# Side-chain swaps in a nanobody modelled against a bacterial YcfA-like protein

This site on a bacterial YcfA-like protein sets greasy side chains among charges of both signs, where a helix lies beside a strand. A binder has to cover the nonpolar surface without stranding polar groups away from water. All structures and binding effects described here are computational predictions, with no experimental measurement behind them.

Target sequence: MWYYNFVTKRQKRLEKVRNNPKNVRFEELDQLLLEFGFKRRQPRSGSSHFIYIRGQLRLTIPMNRPHLREVYVKSVVKLLDEIENE

Starting nanobody (VHH): QVQLVESGGGLVRPGGSLRLSCAASGSVSDIDYMGWYRQAPGKQRELVARIYVGGLIVYADSVKGRFTISRDNAKNAVYLQMNSLKPEDTAVYYCNAGLKSPPRERYWGQGTQVTVSS

Predicted structure:
Amino acid sequence: MWYYNFVTKRQKRLEKVRNNPKNVRFEELDQLLLEFGFKRRQPRSGSSHFIYIRGQLRLTIPMNRPHLREVYVKSVVKLLDEIENE
Amino acid sequence: QVQLVESGGGLVRPGGSLRLSCAASGSVSDIDYMGWYRQAPGKQRELVARIYVGGLIVYADSVKGRFTISRDNAKNAVYLQMNSLKPEDTAVYYCNAGLKSPPRERYWGQGTQVTVSS
Repeated sequence: MWYYNFVTKRQKRLEKVRNNPKNVRFEELDQLLLEFGFKRRQPRSGSSHFIYIRGQLRLTIPMNRPHLREVYVKSVVKLLDEIENE
Repeated sequence: QVQLVESGGGLVRPGGSLRLSCAASGSVSDIDYMGWYRQAPGKQRELVARIYVGGLIVYADSVKGRFTISRDNAKNAVYLQMNSLKPEDTAVYYCNAGLKSPPRERYWGQGTQVTVSS
């Protein structure tokens, strides 16, 4: 018998990112932020930084190739945990 | 345990600038982020800015383009440069730090008063 998981697709993506922060591409983190209700703003010409806004919160995310820096990903996950649990 | 000491508050005219400083001591290697909250009389404490050890920076939208948070890793200190100050920025400003590991305790400074008035 299958154990049915009621966790949302957003929560599954958050767990995937939490469990493997070294291999997160920008597009994956972008999708996660959008799923949490952030809106991406167009960067100024030549910028490698993207701005995300949700209510009163404003984040700046530097784009890194081929993967985002692990320490940055971990910080974003911690912020998203606060949003989800409060 | 982490101890936080703020400085730099004061009285300034509208349009002026102030720079707040906060130094952390104690178990500083456990710190995940440092930042600033503020509380005006009769209002709830609100986030102003936060900087994570990984480099993520968060601002309140109300201070966009006017305030800049920065960190000196060698001194375990954070700074809040406040430009173009307005009367609505009047509040007690609190330095804040959160820890890396569960239960992810938060620590607060005693606060420094910022007053923007003619």

Numbering runs sequentially along each chain and follows no antibody scheme. Residues belong to the binder unless identified as the target's. Each candidate is made from, and compared with, the parent sequence, meaning the best design so far.

Candidate 1 combines G54Y and V58L in CDR2. Gly54 grazes target Arg69, Val71, Tyr72 and Ser75, while Val58 rests on target Leu57. Predicted binding after these swaps is far worse than that of the parent sequence. No reliable complex emerges. Both swaps add bulk, so crowding is plausible at either position.

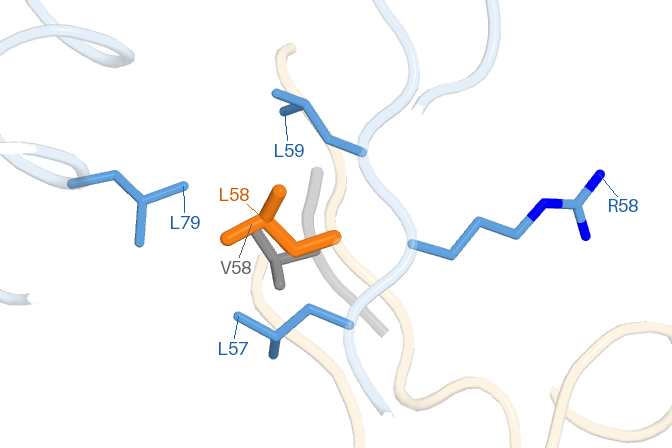
V58L is shown near target Leu57, Arg58, Leu59 and Leu79, with the old side chain gray, the new one orange and target residues blue. Each close-up shows one of several predicted models, with close polar atoms joined by dashes; the text follows the consensus of the predictions, so the two can differ.

Candidate 2 pairs D32N in CDR1 with G55D in CDR2. Asp32 lies against target Lys78 and forms a salt bridge with it, while Gly55 skims target Tyr72. Our model suggests that the pair severely hinders recognition, leaving the binding geometry uncertain. Asparagine gives up a charge pairing, and aspartate may restrict a turn that relies on glycine's flexibility.

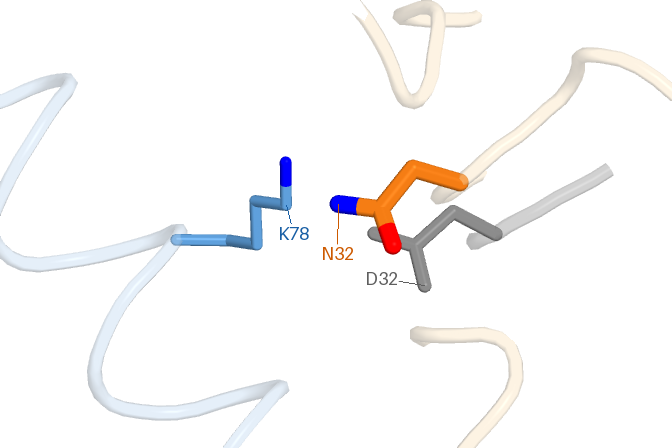
D32N is shown with target Lys78.

Candidate 3 carries V58R and, in CDR3, R106L. Val58 contacts target Leu57, and Arg106 forms a salt bridge with target Glu82. Predicted affinity is greatly diminished versus the parent sequence. The model cannot place the binder with confidence, perhaps because one swap brings charge to a greasy patch and the other removes an ion pair.

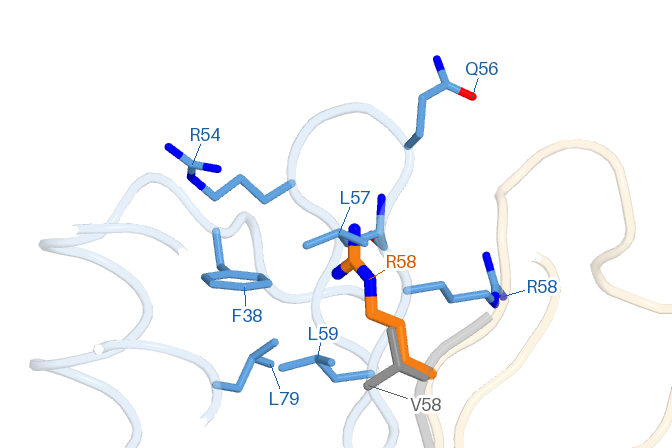
V58R is overlaid on the earlier design's pose, among target Phe38, Arg54, Gln56, Leu57, Arg58, Leu59 and Leu79.

Candidate 4 introduces R50S in CDR2 and K100L in CDR3. Arg50 also pairs with target Glu82, whereas Lys100 only brushes target Lys78. Taken together, the swaps appear in the model to disfavor binding strongly. No dependable pose results. Losing the Arg50 salt bridge is the more obvious explanation, though it is not tested alone.

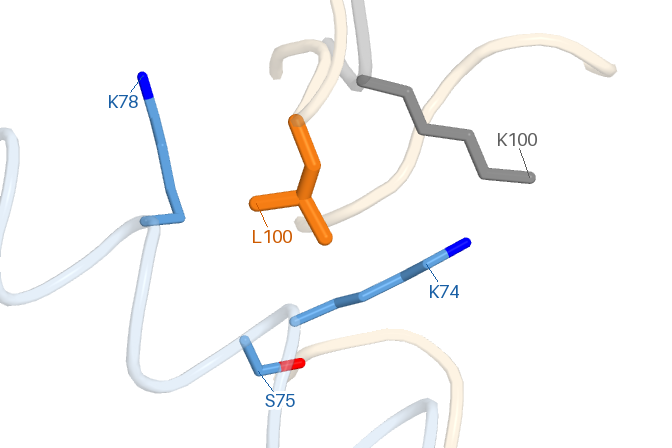
K100L is shown near target Lys74, Ser75 and Lys78.

Candidate 5 makes two CDR2 swaps, Y52W and V58I. Tyr52 sits against target Ser75, and Val58 against target Leu57. Computed binding is worse than that of the parent sequence. Both new residues keep those contacts and reach target Leu79, and Ile58 adds target Leu59. The extra contacts do not explain the decline.

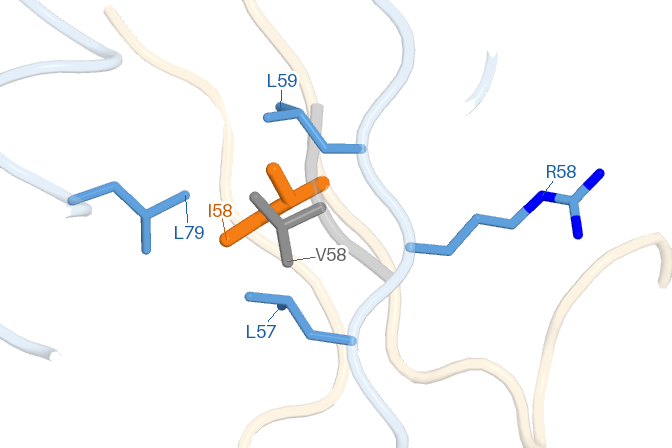
V58I is shown with target Leu57, Arg58, Leu59 and Leu79.

Candidate 6 joins D32Y with L56P in CDR2. Asp32 pairs with target Lys78, and Leu56 nestles against Tyr72, Ser75 and Val76 of the target helix. Our model suggests that these swaps badly impair recognition, and it finds no convincing arrangement. Tyrosine forfeits the salt bridge, while proline could both distort the loop and cover less of the helix.

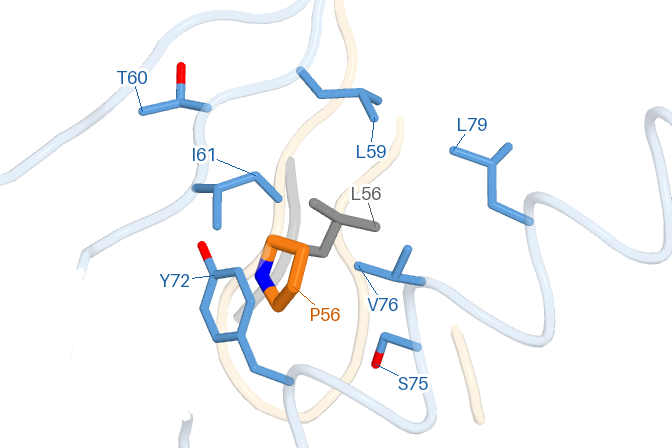
L56P is overlaid on the earlier design's pose, near target Leu59, Thr60, Ile61, Tyr72, Ser75, Val76 and Leu79.

Candidate 7 combines D32Q with Y59E in CDR2. Asp32 pairs with target Lys78, and Tyr59 makes a backbone-to-backbone hydrogen bond with target Arg58. Predicted affinity is retained at about the level of the parent sequence, which stays in place. Gln32 still touches target Lys78, and Glu59 keeps the backbone bond while leaning on target Arg58. Tyr52 and the backbone of Leu99 also engage target Lys78, possibly offsetting the lost salt bridge.

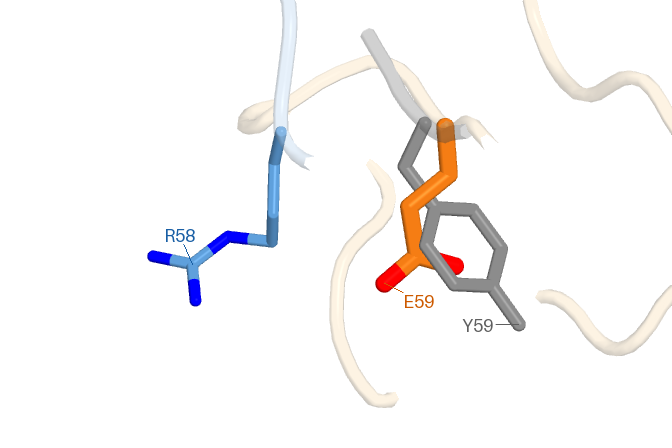
Y59E is shown with target Arg58.

Candidate 8 has the single swap G54S. Gly54 makes only glancing contact with target Arg69, Val71, Tyr72 and Ser75. Taken on its own, the swap appears to favor predicted binding strongly, and this candidate becomes the parent sequence. Ser54 meets target Val71 and hydrogen-bonds to target Ser75, although Val58 loses contact with target Leu57. A small hydroxyl side chain probably fills the gap and finds a polar partner without crowding the helix.

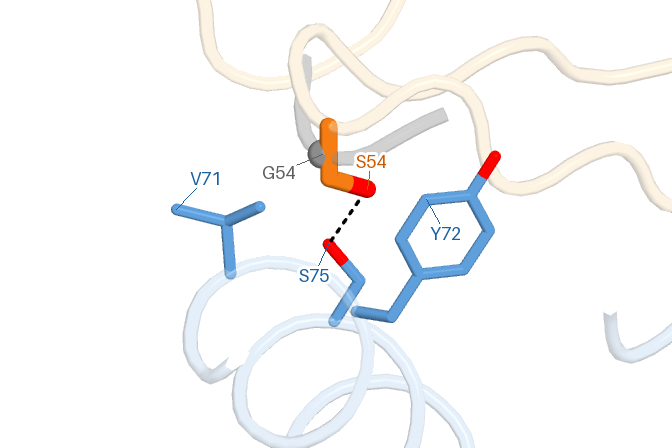
G54S is shown with target Val71, Tyr72 and Ser75.

Candidate 9 pairs Y33H in CDR1 with Y59K. Tyr33 scarcely reaches target Glu82, and Tyr59 holds the backbone bond to target Arg58. Modelled binding is better than that of the parent sequence, so both swaps are carried forward. His33 and Lys59 keep the same contacts, but Ser54 now meets target Tyr72 and Leu56 meets target Leu59. CDR2 may be seated more closely, though neither swap can be credited alone.

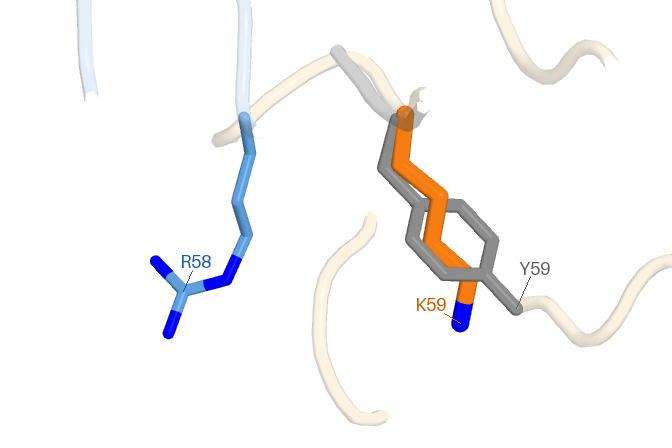
Y59K is shown with target Arg58.

Candidate 10 carries D32A and H33K. Asp32 forms its salt bridge with target Lys78, and His33 lies at the fringe of target Glu82. Our model suggests that the pair greatly hinders recognition, with no trustworthy pose. Removing an acid and adding a base may make CDR1 a poor neighbor for target Lys78.

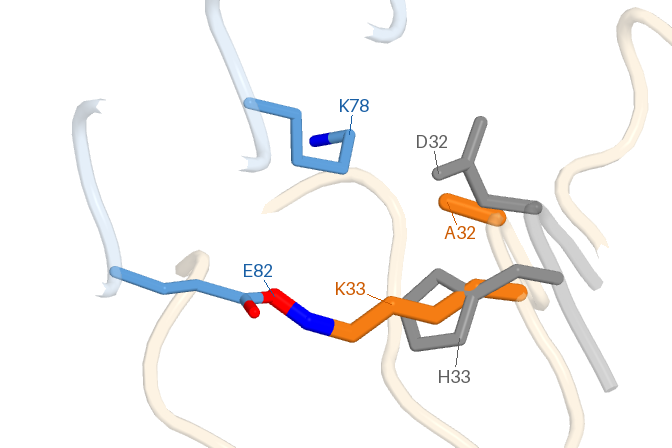
D32A and H33K are shown with target Lys78 and Glu82.

Candidate 11 introduces S54N and L56I. Ser54 touches target Val71 and Tyr72 and bonds to target Ser75, while Leu56 contacts target Leu59, Tyr72, Ser75 and Val76. Expected affinity falls far below that of the parent sequence. The complex is left unresolved. Asparagine may be too large for serine's niche, and isoleucine's branch near the backbone may fit poorly.

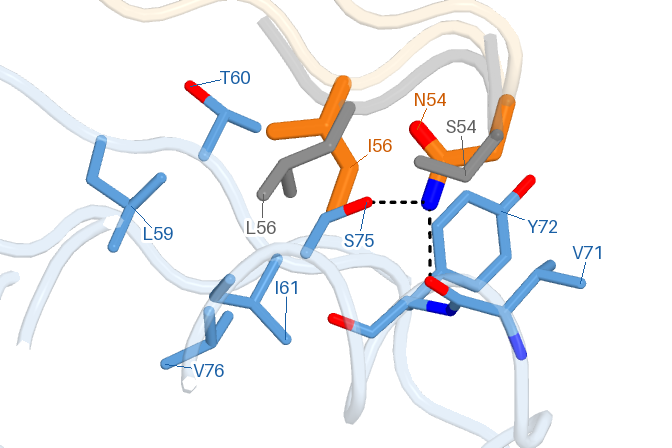
L56I and S54N are shown with target Leu59, Thr60, Ile61, Val71, Tyr72, Ser75 and Val76.

Candidate 12 combines D32Q and Y52D. Asp32 pairs with target Lys78, and Tyr52 covers target Ser75. As a pair, the swaps appear to disfavor computed binding. Gln32 keeps contact without the salt bridge, Asp52 hydrogen-bonds to target Ser75, and Val58 gains target Leu57 and Leu79. Because D32Q is tolerated in candidate 7, the lost aromatic ring is the likelier cause, although the backgrounds differ.

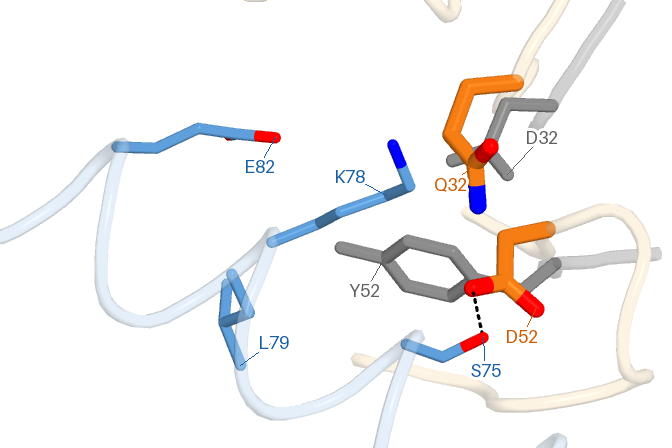
D32Q and Y52D are shown with target Ser75, Lys78, Leu79 and Glu82.

Candidate 13 makes only S54G. Ser54 contacts target Val71 and Tyr72 and hydrogen-bonds to target Ser75. Predicted binding after this reversal is far worse than that of the parent sequence. Gly54 merely grazes those residues. The result mirrors candidate 8 and ties the effect to the serine, probably through both its fit and its hydroxyl.

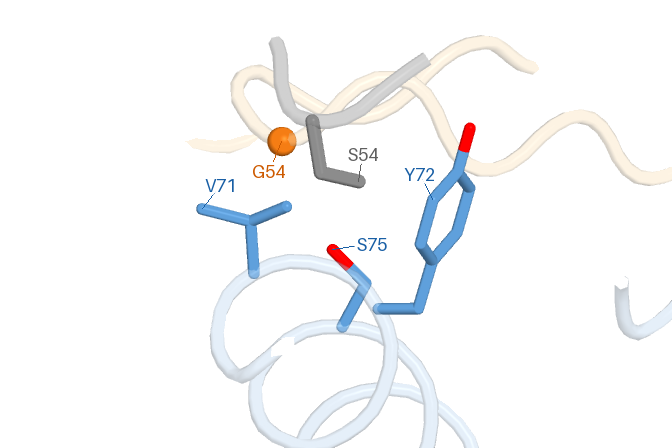
S54G is shown with target Val71, Tyr72 and Ser75.

Candidate 14 pairs G55P with L56F. Gly55 skims target Tyr72, and Leu56 lies on target Leu59, Tyr72, Ser75 and Val76. Our model suggests that the combination sharply hinders recognition, and no credible complex forms. Proline may forbid the turn that glycine allows, or the phenyl ring may not fit, and this candidate cannot separate the two.

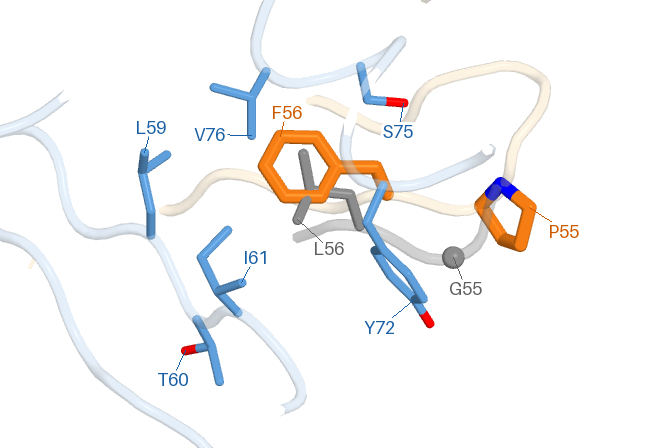
L56F and G55P are shown with target Leu59, Thr60, Ile61, Tyr72, Ser75 and Val76.

Candidate 15 carries Y52W and S54G. Tyr52 rests on target Ser75, while Ser54 bonds to that residue and touches target Val71 and Tyr72. Modelled affinity is much diminished versus the parent sequence. Trp52 adds target Leu79 and Val58 gains target Leu57 and Leu59, but Gly54 loses the hydrogen bond. The added nonpolar contact apparently cannot replace the serine.

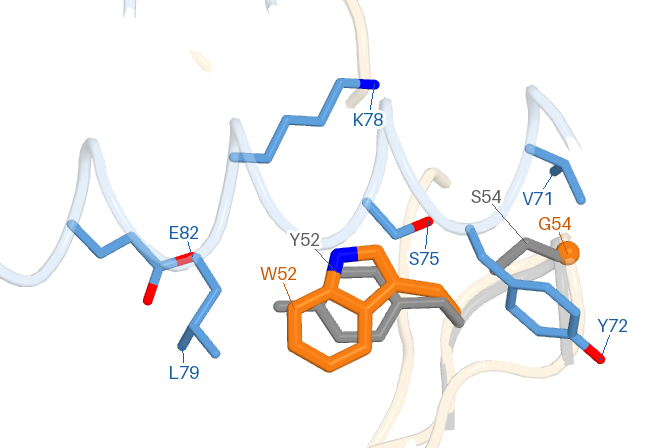
Y52W and S54G are shown with target Val71, Tyr72, Ser75, Lys78, Leu79 and Glu82.

Candidate 16 combines L56F and K59E. Leu56 contacts target Leu59, Tyr72, Ser75 and Val76, and Lys59 makes the backbone bond to target Arg58. Together, the swaps appear to favor predicted binding, and both enter the parent sequence. Phe56 extends to target Ile61 and Leu79, while Glu59 keeps the backbone bond and adds packing and a salt bridge with target Arg58. Ser54 gains a backbone hydrogen bond with target Arg69, and Val58 meets target Leu59. Fuller packing and matched charge may both contribute. Since phenylalanine fits here, proline is the likelier problem in candidate 14.

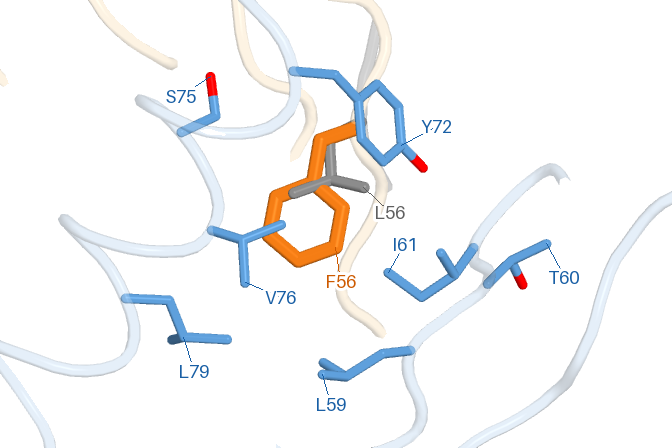
L56F is shown with target Leu59, Thr60, Ile61, Tyr72, Ser75, Val76 and Leu79.

Candidate 17 introduces D32S and E59D. Asp32 pairs with target Lys78, and Glu59 engages target Arg58 through backbone, packing and charge. Computed binding is far worse than that of the parent sequence. Ser32 keeps contact but no salt bridge, and Asp59 keeps both polar links but loses the packing. Ser54 releases target Arg69, and Val58 shifts from target Leu59 to Leu57. The shorter side chains may alter how the binder sits.

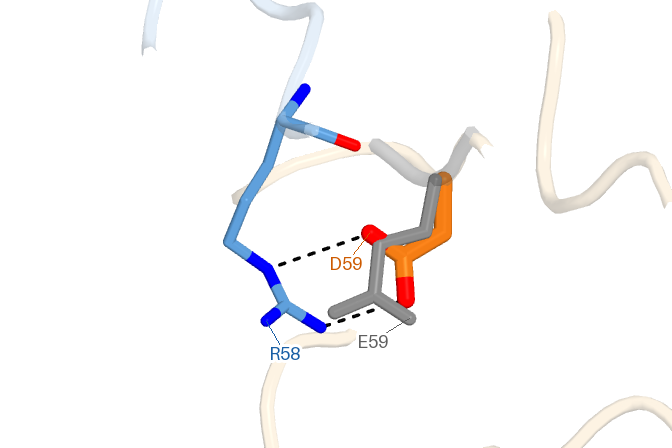
E59D is shown with target Arg58.

Candidate 18 pairs S54D with V58T. Ser54 bonds to target Arg69 and Ser75 and touches target Val71, while Val58 rests on target Leu59. Our model suggests that these swaps greatly hinder recognition, leaving no well-defined pose. Either a charge pressed against the helix or a hydroxyl against leucine could be costly to take out of water.

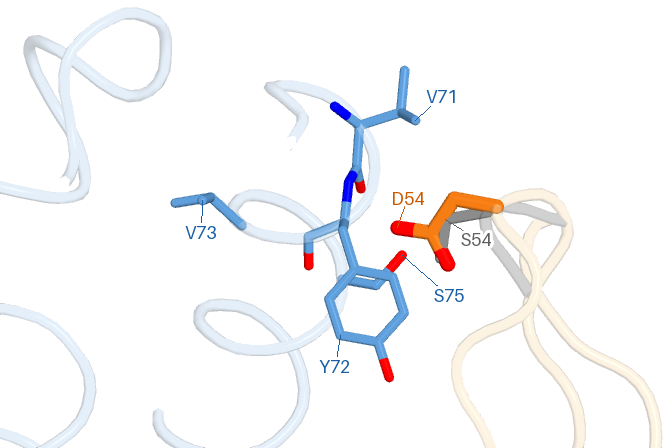
S54D is overlaid on the earlier design's pose, near target Val71, Tyr72, Val73 and Ser75.

Candidate 19 makes I57L and E59Y in CDR2. Ile57 brushes target Arg58, Leu59 and Thr60, and Glu59 is bonded to and packed against target Arg58. Predicted affinity is roughly retained, and the parent sequence is unchanged. Leu57 remains peripheral, and Tyr59 keeps only the backbone bond. This suggests that the salt bridge is dispensable, unless Leu57 compensates.

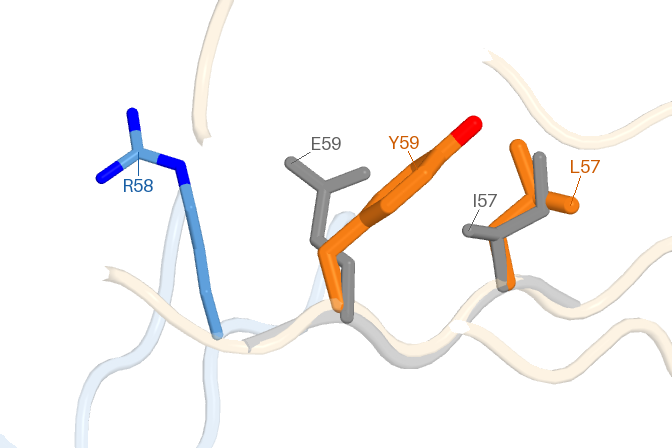
E59Y and I57L are shown with target Arg58.

The best design overall is candidate 16, which differs from the start by Y33H, G54S, L56F and Y59E. Its interface is modelled with confidence, and its predicted binding is far better than that of the starting nanobody.

Final sequence: QVQLVESGGGLVRPGGSLRLSCAASGSVSDIDHMGWYRQAPGKQRELVARIYVSGFIVEADSVKGRFTISRDNAKNAVYLQMNSLKPEDTAVYYCNAGLKSPPRERYWGQGTQVTVSS

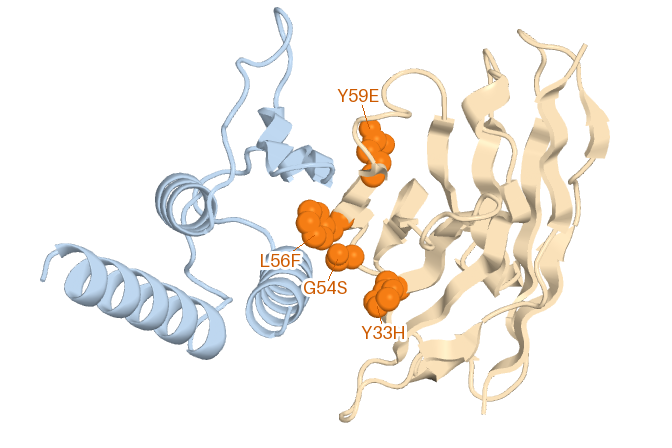
The final complex is shown with the target pale blue, the binder pale orange and side chains that differ from the start as orange spheres.

The predictions favor a binder whose CDR2 spans the target's helix and strand. The clearest preference is for serine at position 54, hydrogen-bonded to target Ser75. Beside it, the favored design has a flexible Gly55 and a large hydrophobic Phe56 covering target Leu59, Ile61, Tyr72, Val76 and Leu79, flanked by aromatic Tyr52 and compact Val58. The backbones of residues 59 and 61 bond to target Arg58 and Gln56, which may explain why tyrosine, lysine and glutamate are all accommodated at 59.

Around this core, the favored design matches charges: Asp32 with target Lys78, Glu59 and Asp61 with target Arg58, Arg50 and Arg106 with target Glu82, and Arg104 with target Asp81. The predictions argue against glycine at 54. Less firmly, because these swaps come in pairs, they also argue against bulky or charged residues at 54, proline at 55 or 56, larger or polar residues at 58, replacing Tyr52, and removing the charges that face target Lys78 and Glu82.